Side-chain swaps in a minibinder for a DUF433 protein

The target was a bacterial DUF433 domain-containing protein.

Target sequence: MDHWIDCEAVERHPEVVSGAWVFRGTRVPVAALFESLRDDASIHDFLEWFPGIERWQIDAVLEYGASISGGTPVR

Starting minibinder sequence: MNVEEYPERLREVIEFYKEKAGLTDELVDTIYDILENAETNDEKDRLIISLLAKYMSPPLARIVGYAIYHVASQLMKQLEADEAQ

Predicted complex (target, then binder):
Amino acid sequence: MDHWIDCEAVERHPEVVSGAWVFRGTRVPVAALFESLRDDASIHDFLEWFPGIERWQIDAVLEYGASISGGTPVR
Amino acid sequence: MNVEEYPERLREVIEFYKEKAGLTDELVDTIYDILENAETNDEKDRLIISLLAKYMSPPLARIVGYAIYHVASQLMKQLEADEAQ
Repeated sequence: MDHWIDCEAVERHPEVVSGAWVFRGTRVPVAALFESLRDDASIHDFLEWFPGIERWQIDAVLEYGASISGGTPVR
Repeated sequence: MNVEEYPERLREVIEFYKEKAGLTDELVDTIYDILENAETNDEKDRLIISLLAKYMSPPLARIVGYAIYHVASQLMKQLEADEAQ
């Protein structure tokens, strides 16, 4: 299901990563952020690995994920 | 950058990730060939990830593969923008 539809930092296109959610303006799947964090990478490390992604996009994804997981809703 | 610089710049991108991910020279050469020869963008990242998964954990292979492909695609966009000026 399209859980990311309301997150402005991300988008998807059928021809980009088989329609996976990616950071807007890039071809980097949102999942790559979470996999990087699970592997003990910092947000700084992620930005270094994926030039062109901006900090606000990461912040928006994390805040959105917190809201759909039972955290404070993003307004 | 111009079209004659692109192969060297692409190699430099892959070499950067060689150091970060501990790739062999043989893997770097194979990744370069995939980026130059695969028919679609989705095929490129899948082939690179499948290759890397033989030598590292699947999660790491995905991260490294996405990173290499992401920067390679940005390099191609820069080439196109510079050629259009």

The structures and binding effects described here, however plausible, were computed rather than measured.

Round 1 tried H70F in the binder, and with that swap in place, predicted binding fell. On helix 4, the histidine had rested against the target's T26, V28 and F50 and hydrogen-bonded to its backbone at P51. The variant could not be placed reliably on the target, perhaps because the larger, wholly nonpolar ring fitted this spot poorly. The starting design remained the parent sequence, the best so far and the basis for the next swap.

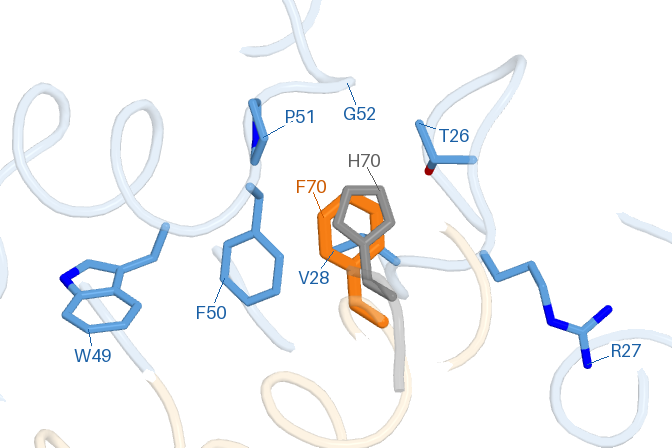
H70F, with the old side chain in gray, the new one in orange and target residues, including T26, V28, F50 and P51, in blue. Throughout, dashed lines are the polar contacts of just the one model drawn; a bond that most other predictions lack is treated as absent in the text.

Round 2 compared S73R with the parent sequence, and the computed outcome was negative for binding. This helix 4 serine had only grazed the target's R27, and with arginine no dependable complex emerged. Bringing two positive charges together may have been the trouble. The serine stayed.

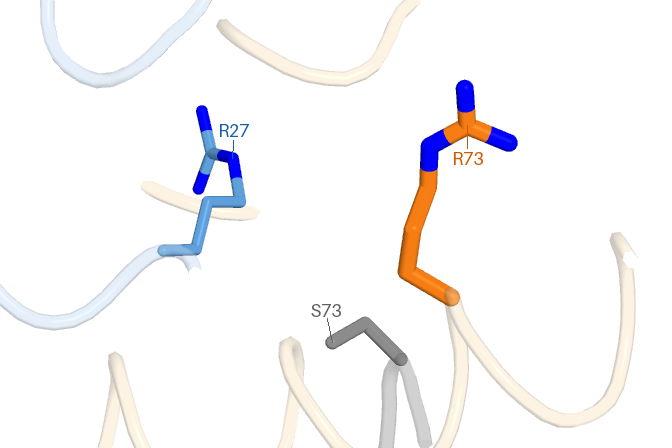
S73R beside the target's R27.

Round 3 made Q74M, predicted to give a better binder. The glutamine, on helix 4, had hydrogen-bonded to the backbone of the target's P51, whereas methionine lay against that proline. A flexible, greasy side chain suits a proline ring, and that contact may have been worth more than a hydrogen bond for which water competes. Q74M joined the parent sequence.

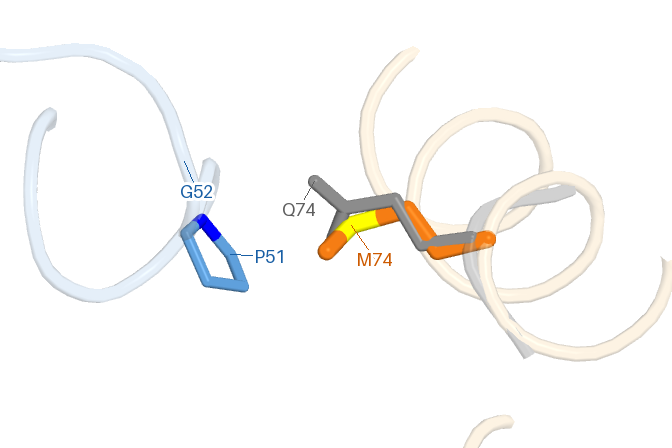
Q74M beside the target's P51 and G52.

Round 4 paired K20N with N41D, and the modelled effect was strongly unfavorable for binding. K20, on helix 1, had formed a salt bridge with the target's E48 and leaned on its W49, while N41, on helix 3, had just reached its R27. The variant had no trustworthy bound arrangement. Asparagine lacks lysine's charge and reach, a plausible cost, but neither swap was tested alone. Both were dropped.

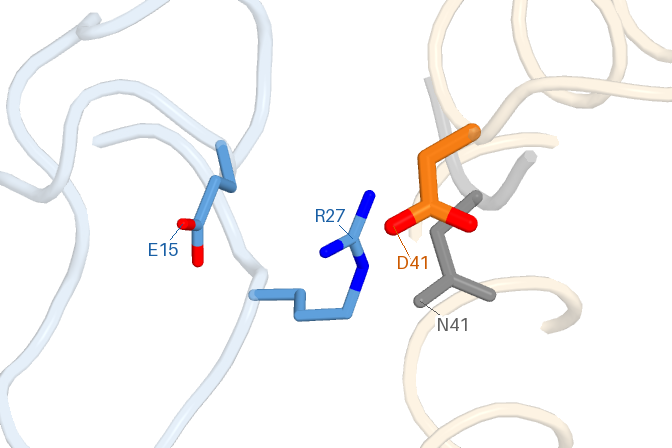
N41D with the target's E15 and R27.

Round 5 tested I63R, and the variant was predicted to bind the target much more strongly. The isoleucine, on helix 4, had touched the target's E35, S36, W49 and F50. Arginine kept the last three contacts and added a hydrogen bond to S36 and a salt bridge with the target's D39. The binder's Y66 also gained contact with the target's V17. Arginine probably suited this mixed surface because its stem could cover the aromatic rings while its charged tip reached polar partners. The swap was kept.

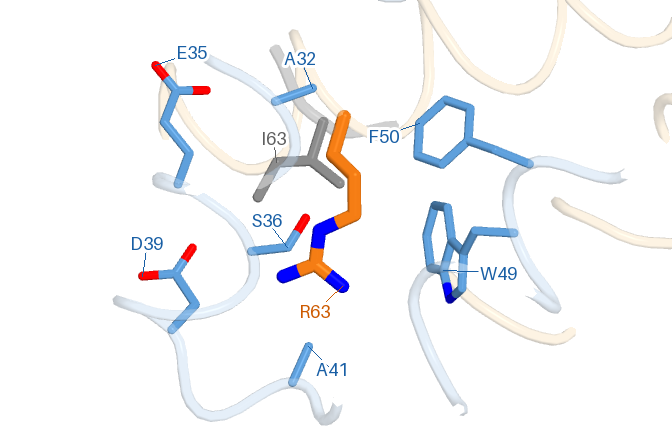
I63R among the target's E35, S36, D39, W49 and F50.

Round 6 combined P59S and Y69V, both on helix 4, and predicted binding went up. Proline had only skimmed the target's E35 and D39, but serine settled against E35 and gave D39 a hydrogen bond, which proline cannot do. Valine gave up most of the tyrosine's contact with the target's R27. Elsewhere, the binder's N41 came to rest on R27, and its A67 lost touch with the target's W49. The new hydrogen bond may have helped, but the credit could not be divided. Both swaps were carried forward.

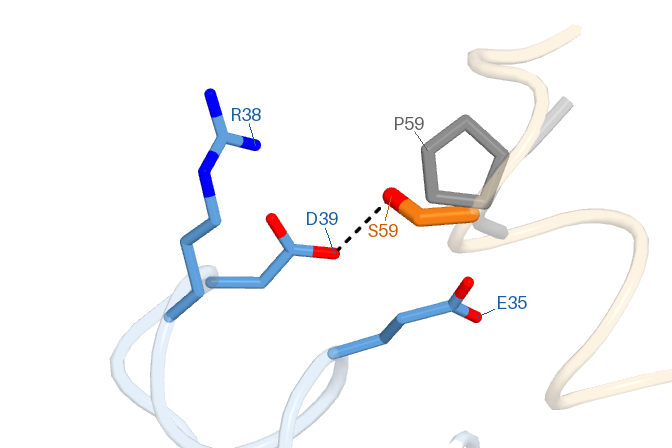
P59S with the target's E35, R38 and D39.

In round 7, with D42R and H70F in place, predicted binding fell sharply. D42, on helix 3, had made a salt bridge with the target's R27 and a hydrogen bond to its backbone at V17, while H70 had sat against the target's T26, V28 and F50. No reliable complex was found. H70F had already hurt alone, and reversing a charge beside R27 plausibly added to the damage. Neither swap was kept.

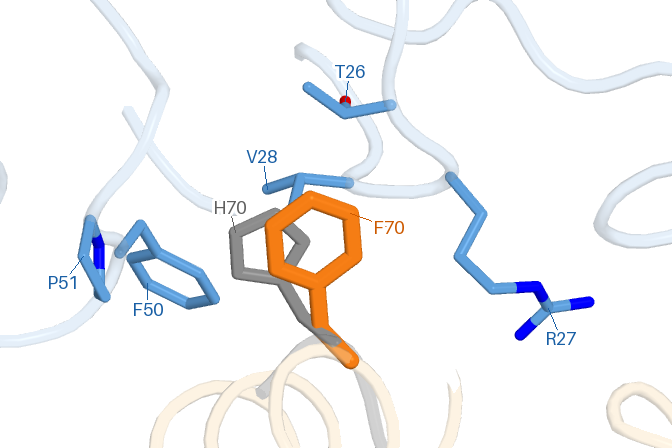
H70F laid onto the earlier design's pose, near the target's T26, V28, F50 and P51.

Round 8 set V64Y against the parent sequence, with a negative computed result for binding. The valine, on helix 4, had nestled against the target's W49, but tyrosine found no lasting contact. The binder's K20 also lost W49, and its R63 lost both its packing and its hydrogen bond with the target's S36. The big ring seemed to unsettle its neighbors, and valine stayed.

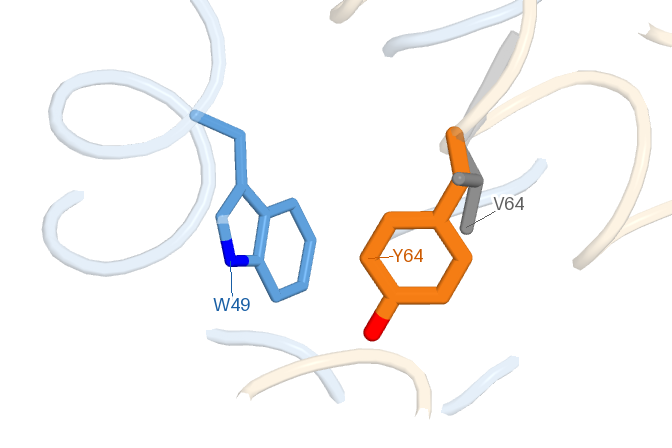
V64Y beside the target's W49.

Round 9 brought R63K and H70A together, predicted to be a roughly neutral change. Lysine kept the hydrogen bond to the target's S36 and the contacts with its W49 and F50, though not the salt bridge with its D39. Alanine shed the histidine's contacts and merely brushed the target's R27 and V28. Meanwhile the binder's D42, A67 and V69 picked up packing against the target's V17, W49 and R27, respectively, which may have offset the losses. The parent sequence was left unchanged.

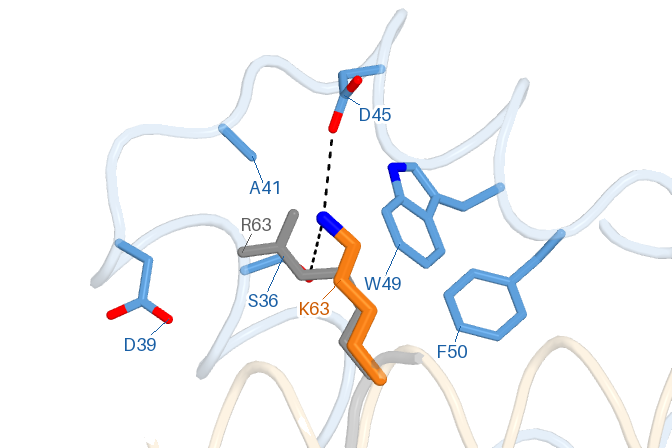
R63K among the target's S36, D39, W49 and F50.

Round 10 took H70A alone, and its modelled effect was about neutral for binding. The histidine's packing and its hydrogen bond to the target's P51 disappeared again, while the binder's D42 and M74 gained contact with the target's V17 and G52, respectively. The histidine's contacts therefore looked dispensable, suggesting that phenylalanine had suffered from its bulk or shape more than from a missing hydrogen bond. With no clear gain, H70 stayed.

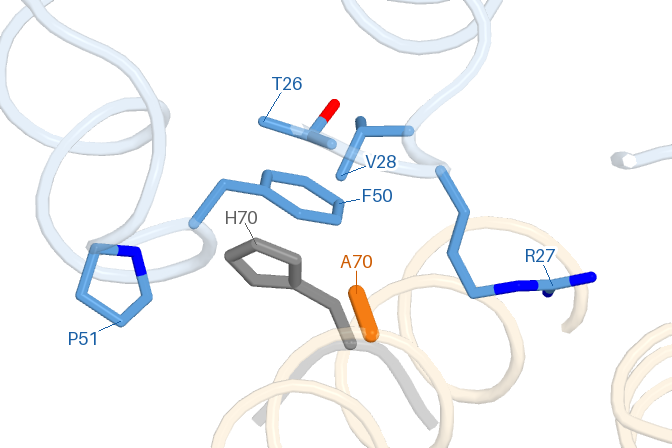
H70A with the target's T26, R27, V28, F50 and P51.

Round 11 made the reverse swap R63I, and this variant was expected to bind the target more weakly. Isoleucine still lay against the target's E35, S36, W49 and F50, but could offer neither the hydrogen bond to S36 nor the salt bridge to D39. As in round 5, greasy contact alone appeared to satisfy only part of this site. Arginine was retained.

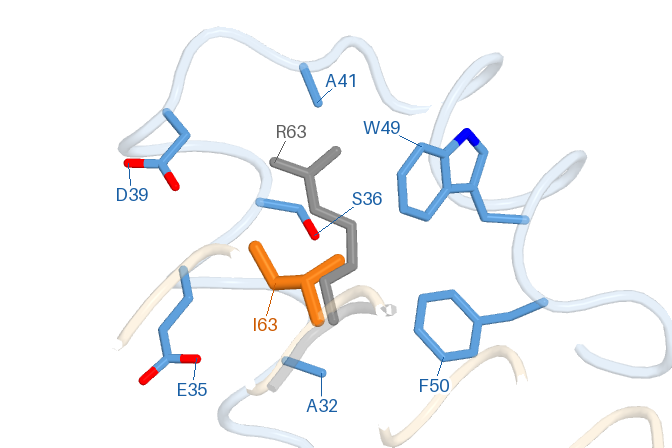
R63I among the target's E35, S36, D39, W49 and F50.

Round 12 joined L60A with R63E, and predicted binding went down steeply. L60, on helix 4, had made only glancing contact with the target's D39 and W49, whereas R63 had been paired with D39. The variant could not be positioned with any certainty. Glutamate was probably repelled by the target's acidic E35 and D39, although trimming the leucine may also have mattered. Both swaps were discarded.

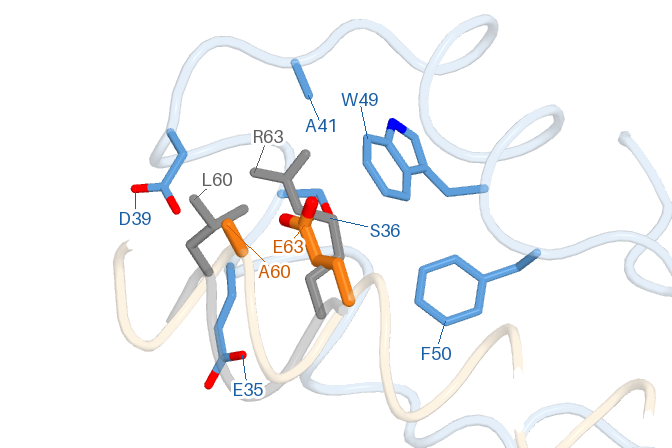
R63E and L60A near the target's E35, S36, D39 and W49.

In round 13, with V64M and V69Q in place on helix 4, modelled binding fell a long way. Methionine touched the target's W49 as valine had, glutamine remained at the fringe of its R27, and the binder's A67 regained W49. These contacts did not explain the drop, and neither swap could be singled out. Both valines stayed.

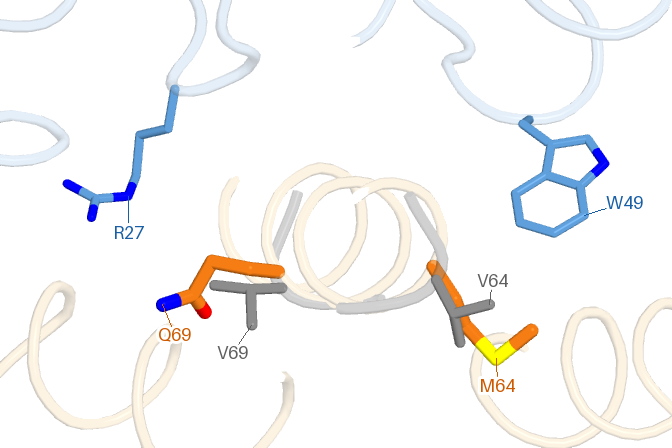
V64M and V69Q with the target's W49 and R27.

Round 14 compared D45Y with the parent sequence, and the computed outcome was strongly negative for binding. The binder's D45, on helix 3, had formed a salt bridge with the target's R27. Tyrosine instead lay against the target's V17 and R27 and hydrogen-bonded to the R27 backbone, while the binder's S59 lost its packing with the target's E35. The new contacts apparently could not replace a negative charge beside that arginine. The aspartate was retained.

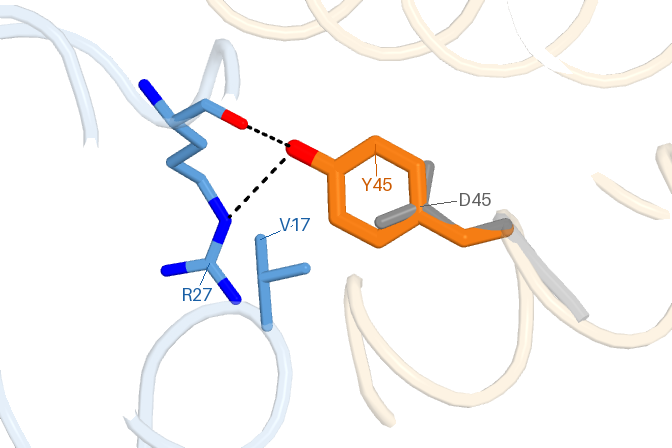
D45Y beside the target's V17 and R27.

Round 15 made V71D, predicted to give a much worse binder. The valine, on helix 4, had pressed against the target's P51, while aspartate held no consistent contact. The binder also lost R63's salt bridge to D39, H70's contact with F50 and S59's with E35, though its D42 and R62 gained packing against the target's V17 and E35, respectively. Burying a charge against a nonpolar ring is costly, which may have disturbed the whole helix's fit. The swap was dropped.

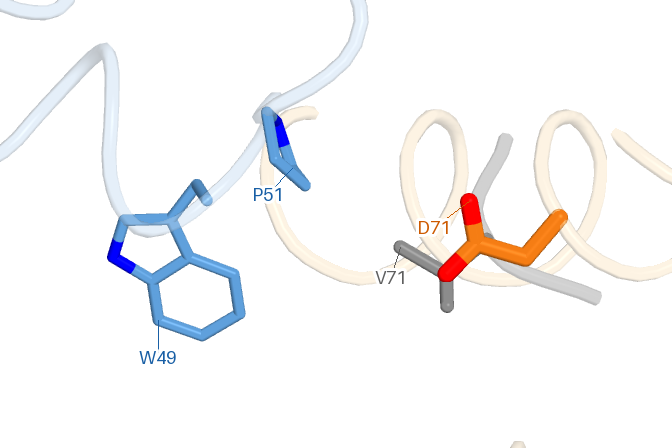
V71D beside the target's W49 and P51.

Round 16 paired D45Y with S59H, and the predicted effect was strongly unfavorable for binding. The swaps removed the aspartate that had bridged to the target's R27 and the small serine that had hydrogen-bonded to its D39, and no convincing complex emerged. Since D45Y alone had been very damaging, the histidine's share was unclear. Neither swap was kept.

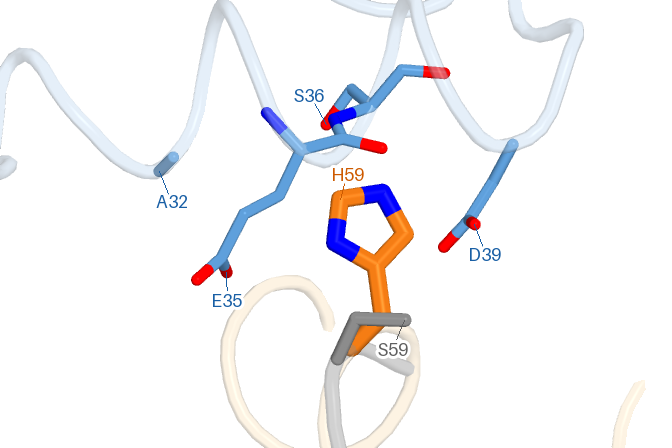
S59H laid onto the earlier design's pose, near the target's E35, S36 and D39.

The best design overall came from round 6. It carried P59S, I63R, Y69V and Q74M, had a confidently modelled interface, and was predicted to bind far better than the start.

Final sequence: MNVEEYPERLREVIEFYKEKAGLTDELVDTIYDILENAETNDEKDRLIISLLAKYMSPSLARRVGYAIVHVASMLMKQLEADEAQ

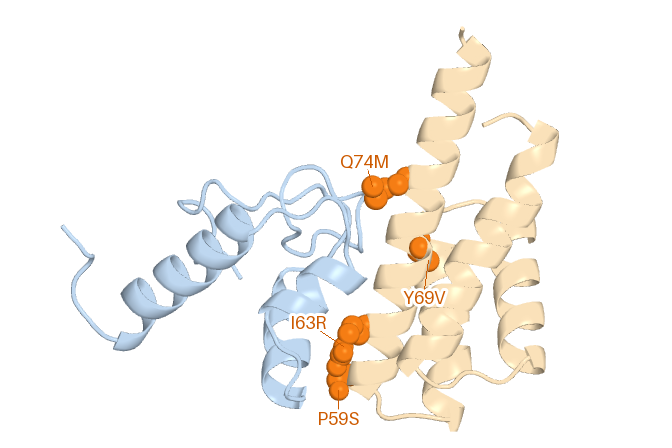
The whole final complex, with the target in pale blue, the binder in pale orange and the side chains that differ from the start as orange spheres.

For this target, the predictions favored a binder whose helix 4 covered the nonpolar W49, F50 and P51, with matching charges on either side. Binder position 63 did best with a long, positive side chain that could lie on the aromatic rings and hydrogen-bond to the target's S36. Arginine did this, and lysine served about as well alongside H70A. Compact valines were favored at 64 and 71, methionine at 74, and serine at 59 together with valine at 69, while 70 accepted histidine or alanine. On helix 3, the acidic D42 and D45 suited the target's R27. On helix 1, K20 paired with the target's E48. The binder's Y17, R62 and Y66 also lined the interface but were never varied.

The predictions argued against aromatic bulk at binder position 64, phenylalanine at 70, aspartate at 71, arginine at 73 and trading the acid at 45 for tyrosine. Paired swaps suggested, less directly, keeping the lysine at 20 and avoiding charge reversals at 42 and 63.